# Designing a minibinder against an Actinomycetes cytoplasmic protein

The target is a cytoplasmic protein from Actinomycetes.

Target sequence: MQTFLPYPSFAESAAVLDRSRLGKQRVEALQVLRAVTIPTYGWRHHPAAKMWRGYVPGLTKYALEMTDAWIARGHSDTVRPQVLLFAPEVNDLRQDELDLPPWIGDEAFHLSHRSNLVRKDPEFYRDVFPGVPDDLPYVWPGETLR

Starting binder sequence: QPMSEEQLEEFFQDLRVFLESERELFAEVIRQAIREGKSAGELRREMAEDRELFLEDLRIFLADQ

The two are predicted to dock like this:
């Protein structure tokens, strides 16, 4: 479970994802929203849920940007209405109007996501992220200790 | 309408990415349960709810193809 963020901008991050990962990222963002909000959800202790805890509007905006990018590429989407239920007000807000987690904009965090994407599909991502190593571990805010 | 070979290949690529991601999630639930000392019964109950949501997410994924 991951919220891919090669960049601090949600829209820019969505724009660079390959088709398969963008398609899954829509559904996965909904799963993270459940993990943050549903006390009995089995994935509530996952690092991806922990790093968004207290930031449901921001995560909702992230999920909307993933669904909007999928739709803009000409695909069907049934996820967007379900995402909106978590924070309907976000639909009319820009990312810069939201209270975001402090790890948004941390270069080590975003670099670790670019590195992971290069590792998953080097033929696609090496040209998108030139010079990025393919072997960096994910940075998980709040779980990563030395 | 029948799918072309190219459309079938894209579908199975997308499905593989979906299933690999979901497998990793279930594996993390199991690792967390071991760290917490949960019983097999507790784990099965928690995973049963997650499986129902997984099946719904799979239906959403397939419907959006």
């Amino acid at each position: 479970m991951q919220t891919f963020l090669p960049y601090p901008s949600f829209a820019e991050s969505a724009a660079v994802l390959d088709r398969s990962r963008l398609g899954k990222q829509r559904v996965e963002a909904l799963q993270v929203l459940r993990a943050v909000t549903i006390p009995t959800y089995g994935w509530r202790h996952h690092p991806a849920a922990k790093m968004w805890r207290g930031y449901v509007p921001g995560l909702t905006k992230y999920a909307l940007e993933m669904t909007d990018a999928w739709i803009a590429r000409g695909h069907s989407d049934t996820v967007r209405p379900q995402v909106l239920l978590f924070a309907p007000e976000v639909n009319d807000l820009r990312q810069d109007e939201l209270d975001l987690p402090p790890w948004i904009g941390d270069e080590a965090f975003h670099l670790s996501h670019r590195s992971n994407l290069v590792r998953k599909d080097p033929e696609f991502y090496r040209d998108v992220f030139p010079g990025v190593p393919d072997d960096l571990p994910y940075v998980w805010p709040g779980e990563t200790l030395r | 309408q029948p799918m072309s070979e190219e459309q079938l290949e894209e579908f199975f690529q997308d499905l593989r990415v979906f299933l690999e991601s979901e497998r990793e999630l279930f594996a993390e639930v199991i690792r967390q349960a071991i760290r917490e000392g949960k019983s097999a019964g507790e784990l099965r109950r928690e995973m049963a709810e997650d499986r129902e949501l997984f099946l719904e997410d799979l239906r959403i994924f397939l419907a959006d193809q």

Nothing here has been assayed, so every structure and every effect on binding is a computed prediction.

## The middle of the two helices

Does binding get better or worse with S21Y? Most likely neither, by the prediction. In the binder's first helix, S21 rests against target K24. Tyrosine keeps that contact, reaches target F4 and hydrogen bonds to target R21. These additions bring no evident advantage, and the starting design remains the parent, the best design so far on which each variant is built.

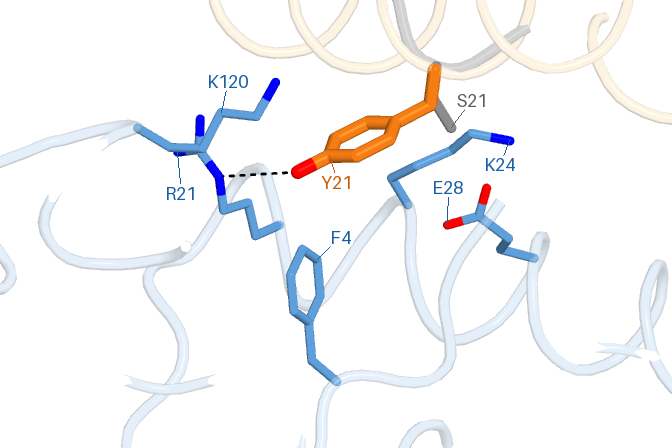
S21Y beside target F4, R21, K24, E28 and K120, with the old side chain gray, the new one orange and target residues blue. Each close-up shows one of several predicted models, with close polar atoms joined by dashes; only those that persist from model to model count as bonds in the text.

Is the effect of L53W on affinity positive, negative or null? The predicted effect is positive. In the second helix, L53 lies against target R34 and Y41. Tryptophan touches both and adds target I38, so its broad ring probably covers this patch more fully. Although binder E28 loses touch with target H46, the variant becomes the parent.

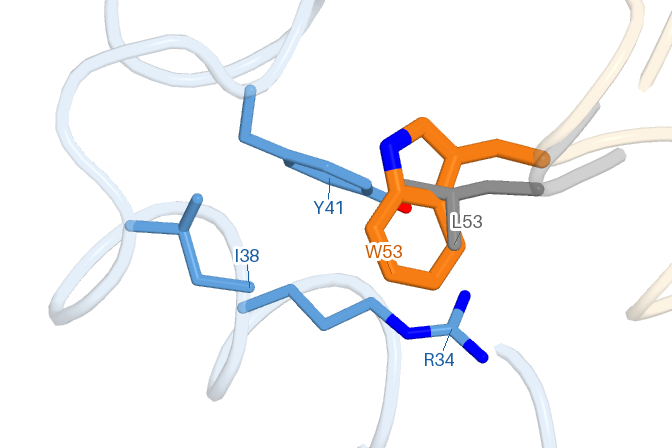
L53W with target R34, I38 and Y41.

What is your best estimate: does L25Y strengthen, weaken or preserve binding? It roughly preserves it, by this estimate. In the first helix, L25 sits against target M1 and W43. Tyrosine gives up M1, stays on W43, and hydrogen bonds to W43 and the backbone of target G42. The trade appears even, and leucine stays.

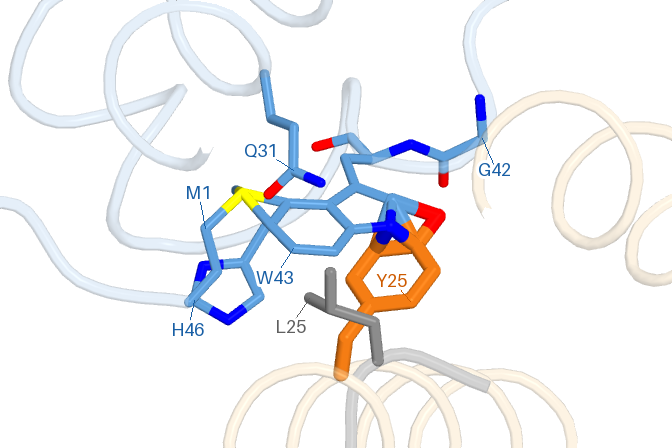
L25Y among target M1, Q31, G42, W43 and H46.

Is the S21D variant worse at binding than the parent? No, it is predicted to be far better. Where serine only touches target K24, aspartate forms salt bridges with target R21, K24 and K120. A negative charge plausibly suits this cluster of positive side chains. The binder also shifts, pairing its E24 with target K120 while its E22 loses a salt bridge to K24. S21D is carried forward with L53W.

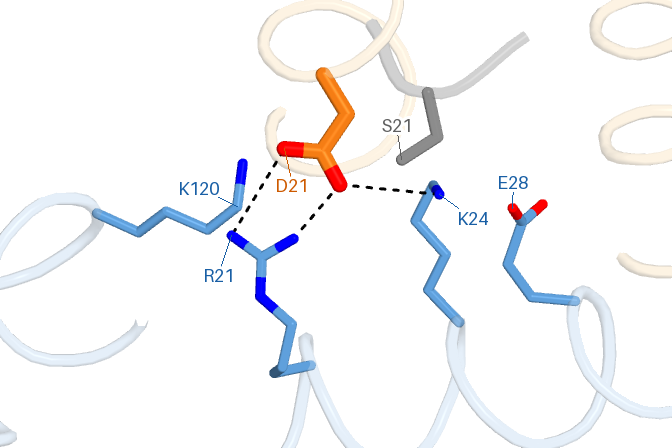
S21D with target R21, K24, E28 and K120.

Is it true that L25Y/Q32K would impair recognition of the target? True, modelled recognition is greatly impaired. Binder residue 25 leaves target W43 for H46, while residue 32, further along the first helix, has no lasting contact before or after. Binder E22 also comes near the like-charged target E28. Leaving W43 may be costly, but neither replacement is tested alone on this parent, and both are dropped.

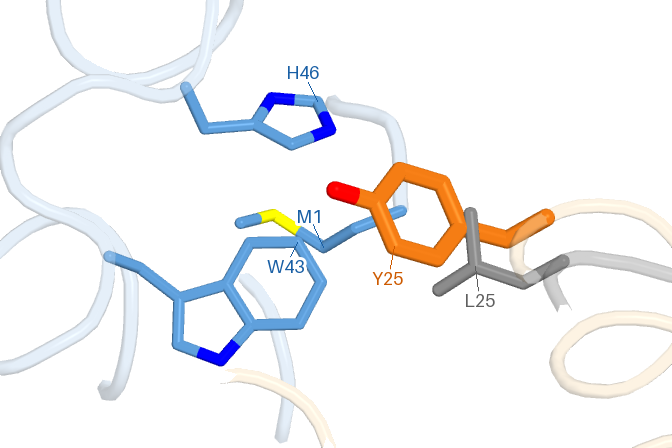
L25Y with target M1, W43 and H46.

## Along the second helix

Before D64E goes on an order sheet, does it hurt binding? Yes, predicted binding suffers badly on this parent. Near the binder's end, D64 forms a salt bridge with target R26 and hydrogen bonds to the side chain and backbone of target T78. Glutamate, one carbon longer, keeps these bonds but leans on target V27 and V79. The whole binder shifts, and its E49 loses a backbone hydrogen bond to target W43. The cost may lie in that rearrangement, and the parent stands.

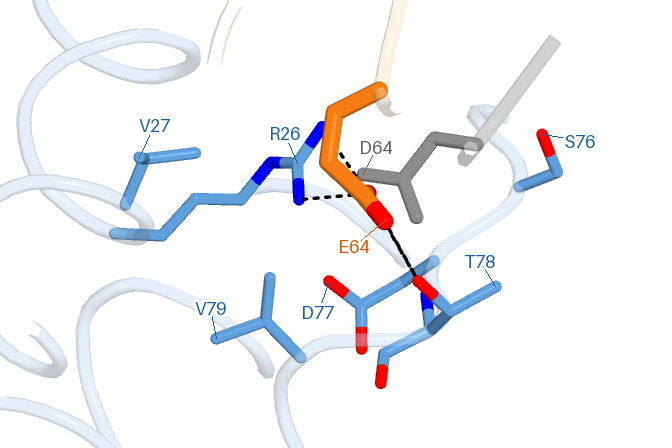
D64E with target R26, V27, S76, D77, T78 and V79.

Can you tell whether binding gets better or worse with D57I? Far worse, the prediction says. Binder D57 touches target V27 and hydrogen bonds to target Q31, close to the like charge of target E28. Isoleucine removes that repulsion and touches both V27 and Q31, but its side chain cannot hydrogen bond. This suggests that the site prefers a polar group, and aspartate stays.

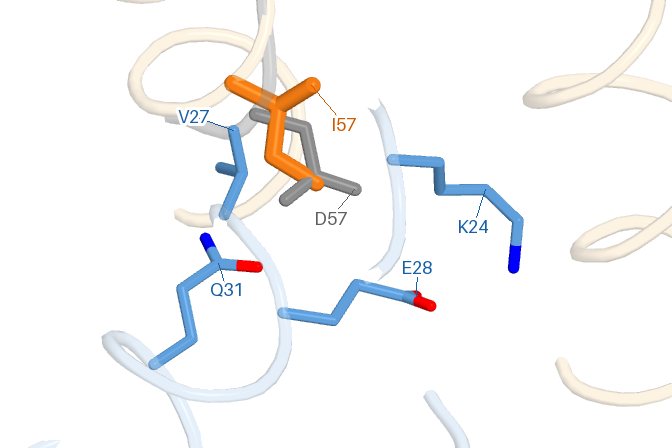
D57I with target K24, V27, E28 and Q31.

Is the effect of D50N/W53P on affinity positive, negative or null? Strongly negative, as computed. Binder residue 50 rests on target W43 either way. W53, however, now spreads across target M1, E28, Q31, V32, Y41 and W43, whereas proline packs against only Y41 and W43. Proline also tends to disrupt helices, making it the likelier cause, though the pair does not separate the two effects. Neither is kept.

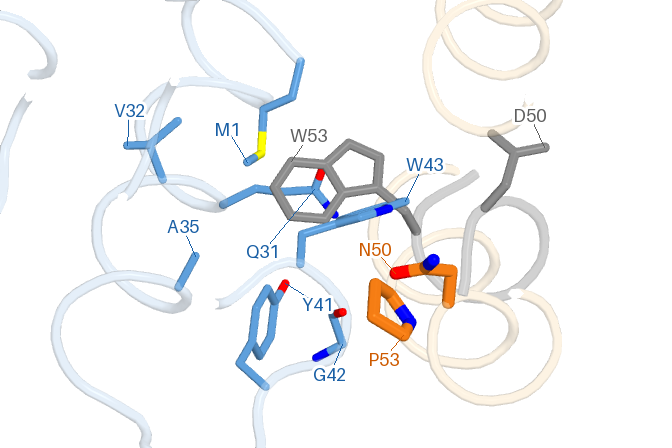
D50N/W53P with target M1, Q31, V32, A35, Y41, G42 and W43.

Would you estimate that W53N strengthens, weakens or preserves binding? It weakens it greatly, by this estimate. With small, polar asparagine in place of the wide ring, the binder cannot be placed reliably on the target, so there are no new contacts to inspect. The series at this position suggests that a large hydrophobic surface matters, and tryptophan stays.

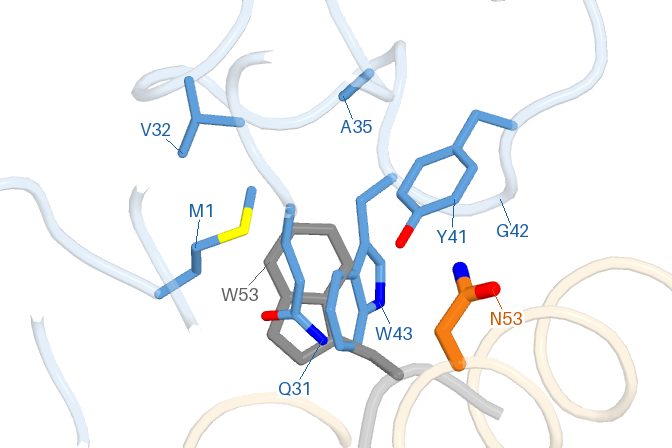
W53N with target M1, Q31, V32, A35, Y41, G42 and W43.

Does the E56D variant bind less well than the parent? Yes, it is expected to be far worse. Binder E56 touches target Q31 and forms a salt bridge with target R34. The shorter aspartate loses both and hydrogen bonds to target Y41 instead. Keeping the charge is evidently not enough, though these contacts may not be the whole explanation. The parent is unchanged.

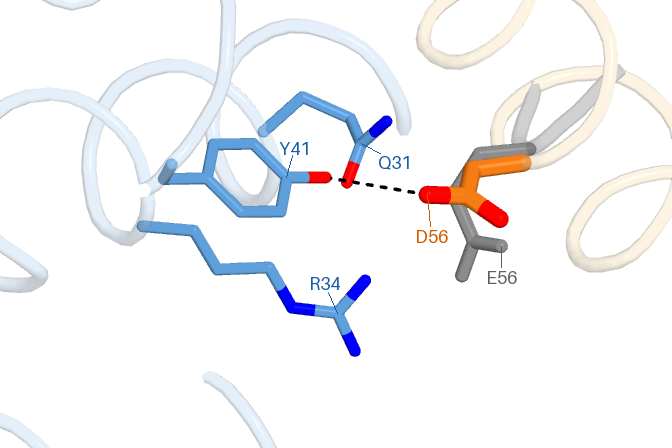
E56D with target Q31, R34 and Y41.

## The first helix and its surroundings

Suppose someone claims that D21N would impair recognition; is that true? It is, and the predicted loss is large. Binder D21 pairs with target R21, K24 and K120. Asparagine has nearly the same shape but no charge, and no trustworthy placement of the binder emerges. With neutral serine and tyrosine also inferior here, charge is the likely reason aspartate works, and it stays.

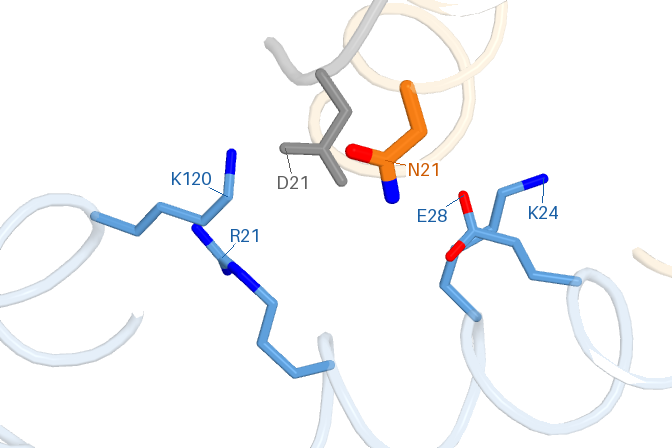
D21N with target R21, K24, E28 and K120.

Before you order L25W, does it hurt binding? Yes, modelled binding suffers. Binder L25 lies against target W43, and tryptophan keeps that contact while adding target H46. The contacts alone do not explain the loss, but neither aromatic replacement has improved on leucine, which is retained.

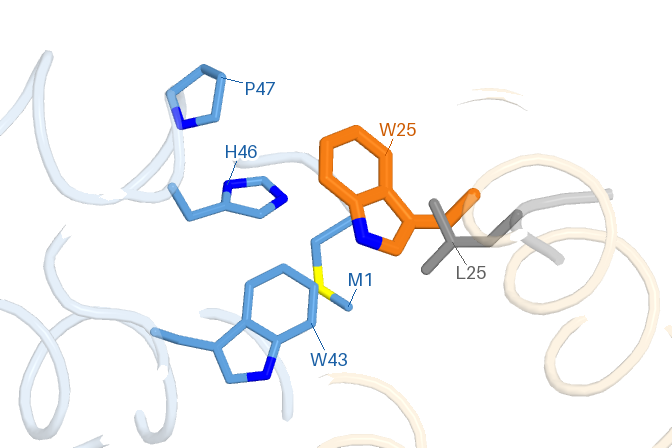
L25W with target M1, W43, H46 and P47.

Does binding get better or worse with F12R/E56M? Better, according to the prediction. Residue 12, in the first helix, has no stable contact with the target in either form. In the second helix, M56 gives up the contacts E56 makes with target Q31 and R34. The binder settles differently, its E20 gaining salt bridges to target R21 and K24 as its D21 loses the one to K120. The benefit may come from this repositioning, but cannot be assigned to either replacement. Both enter the parent.

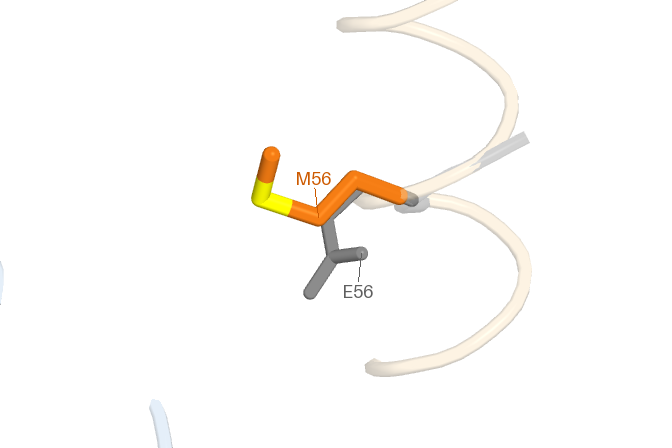
E56M with the old binder laid onto the new pose, and no target residue near enough to draw.

Is the effect of D14N on affinity positive, negative or null? The computed effect is strongly negative. Binder D14 forms a salt bridge with target R19 and a hydrogen bond with target S20. Asparagine keeps only the hydrogen bond, and binder E20 loses its bridges to target R21 and K24. The charge probably anchors this stretch of helix, so D14 stays.

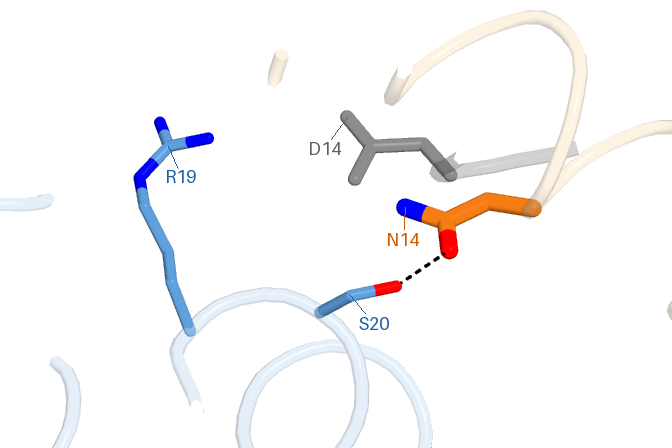
D14N with target R19 and S20.

## The binder's far end and its phenylalanines

On the present parent, would you expect D64E to strengthen, weaken or preserve binding? It strengthens it, by this estimate. Glutamate keeps aspartate's salt bridge to target R26, its hydrogen bonds to target T78 and its place against target S76 and D77, so the contacts offer no clear reason for the gain. The same replacement is predicted to be very harmful before F12R/E56M; perhaps the repositioned binder accommodates its length. D64E is carried forward.

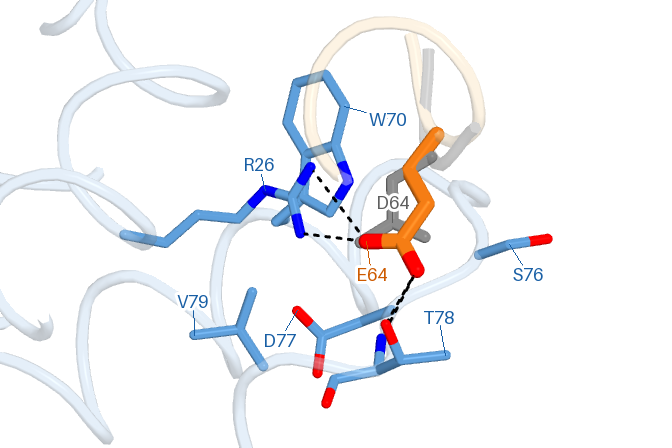
D64E with target R26, W70, S76, D77, T78 and V79.

Is the F54W variant worse at binding than the parent? Yes, it is predicted to be worse. Either ring at this second-helix position meets target W43, so the local contact does not reveal why. Elsewhere, binder F18 stops packing against target K24 and V27, and binder E20 loses its bridge to K24. The extra bulk may disturb the neighbouring helix, and F54 stays.

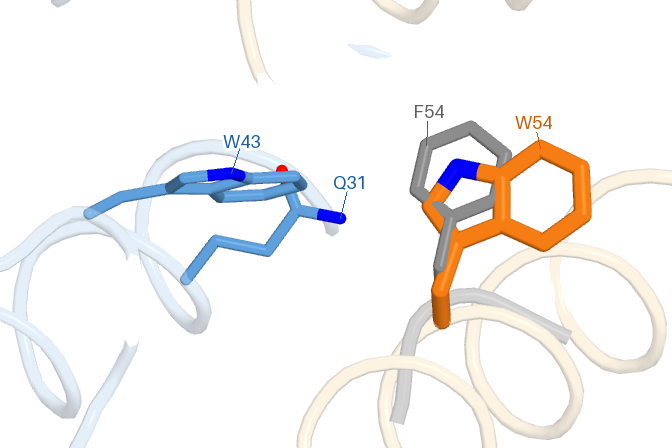
F54W with target Q31 and W43.

True or false: would F61W impair recognition of the target? True, predicted recognition falls sharply. In the second helix, F61 lies against target G23 and K24, while the tryptophan variant has no dependable bound arrangement. Glycine lets a ring come close to the target's backbone, where a larger one may not fit. The parent keeps phenylalanine.

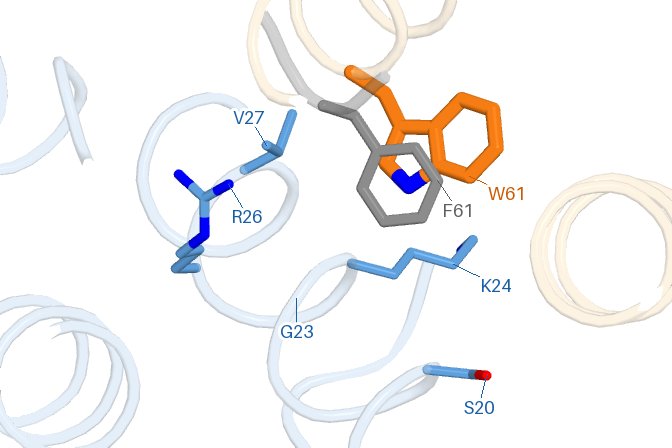
F61W with target S20, G23, K24, R26 and V27.

If F18V went on the order sheet, would it hurt binding? Yes, computed binding suffers greatly. In the first helix, F18 touches target K24 and V27, but valine reaches only K24. Binder E20 also loses its bridges to target K24 and K120. The ring probably fills space that helps seat the helix, and the replacement is dropped.

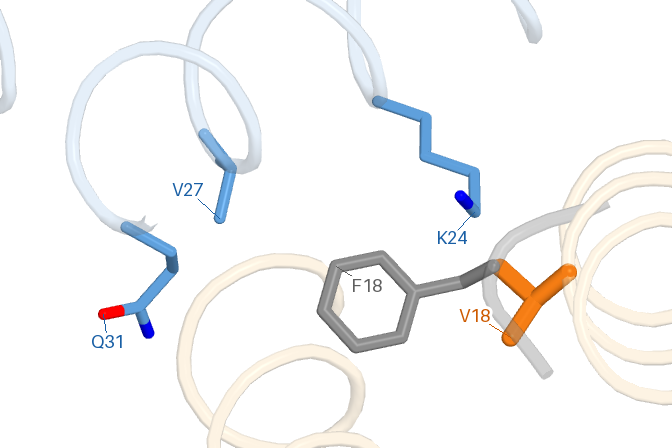
F18V with target K24, V27 and Q31.

## The whole interface

The best design carries F12R/S21D/L53W/E56M/D64E and is predicted to bind far better than the starting design, with a confidently modelled interface.

Final binder sequence: QPMSEEQLEEFRQDLRVFLEDERELFAEVIRQAIREGKSAGELRREMAEDREWFLMDLRIFLAEQ

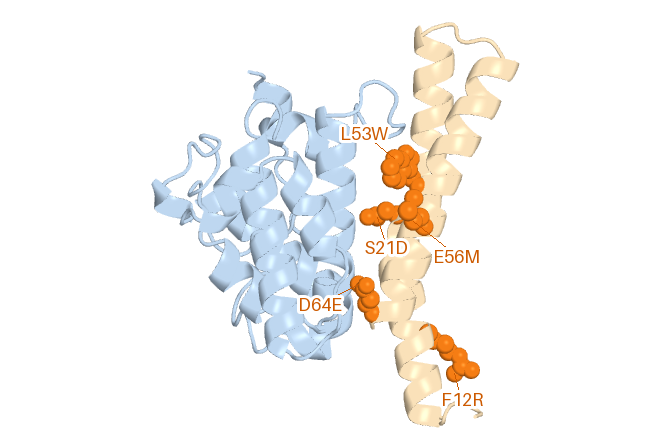
The final complex, with the target pale blue, the binder pale orange and side chains that differ from the start as orange spheres.

The predictions favor acidic side chains on the first helix, facing the target's positive R19, R21, K24 and K120. Binder D14 and D21 appear to need their charge, and E20 joins them. On the second helix, the predictions favor a polar D57 beside target Q31 and R34, and an acid at 64 for target R26 and T78, with its preferred length depending on the rest of the binder.

The hydrophobic positions each seem to have a preferred size. The predictions favor tryptophan at 53 against target R34 and Y41, leucine at 25 and phenylalanine at 54 against target W43, and phenylalanines at 18 and 61 around target K24.

They argue against neutralizing binder positions 14, 21 or 57, shrinking 18 or 53, placing aspartate at 56, or enlarging 25, 54 or 61 to tryptophan. This target appears to want matched charges and rings that fit, and extra contacts alone do not ensure better predicted binding.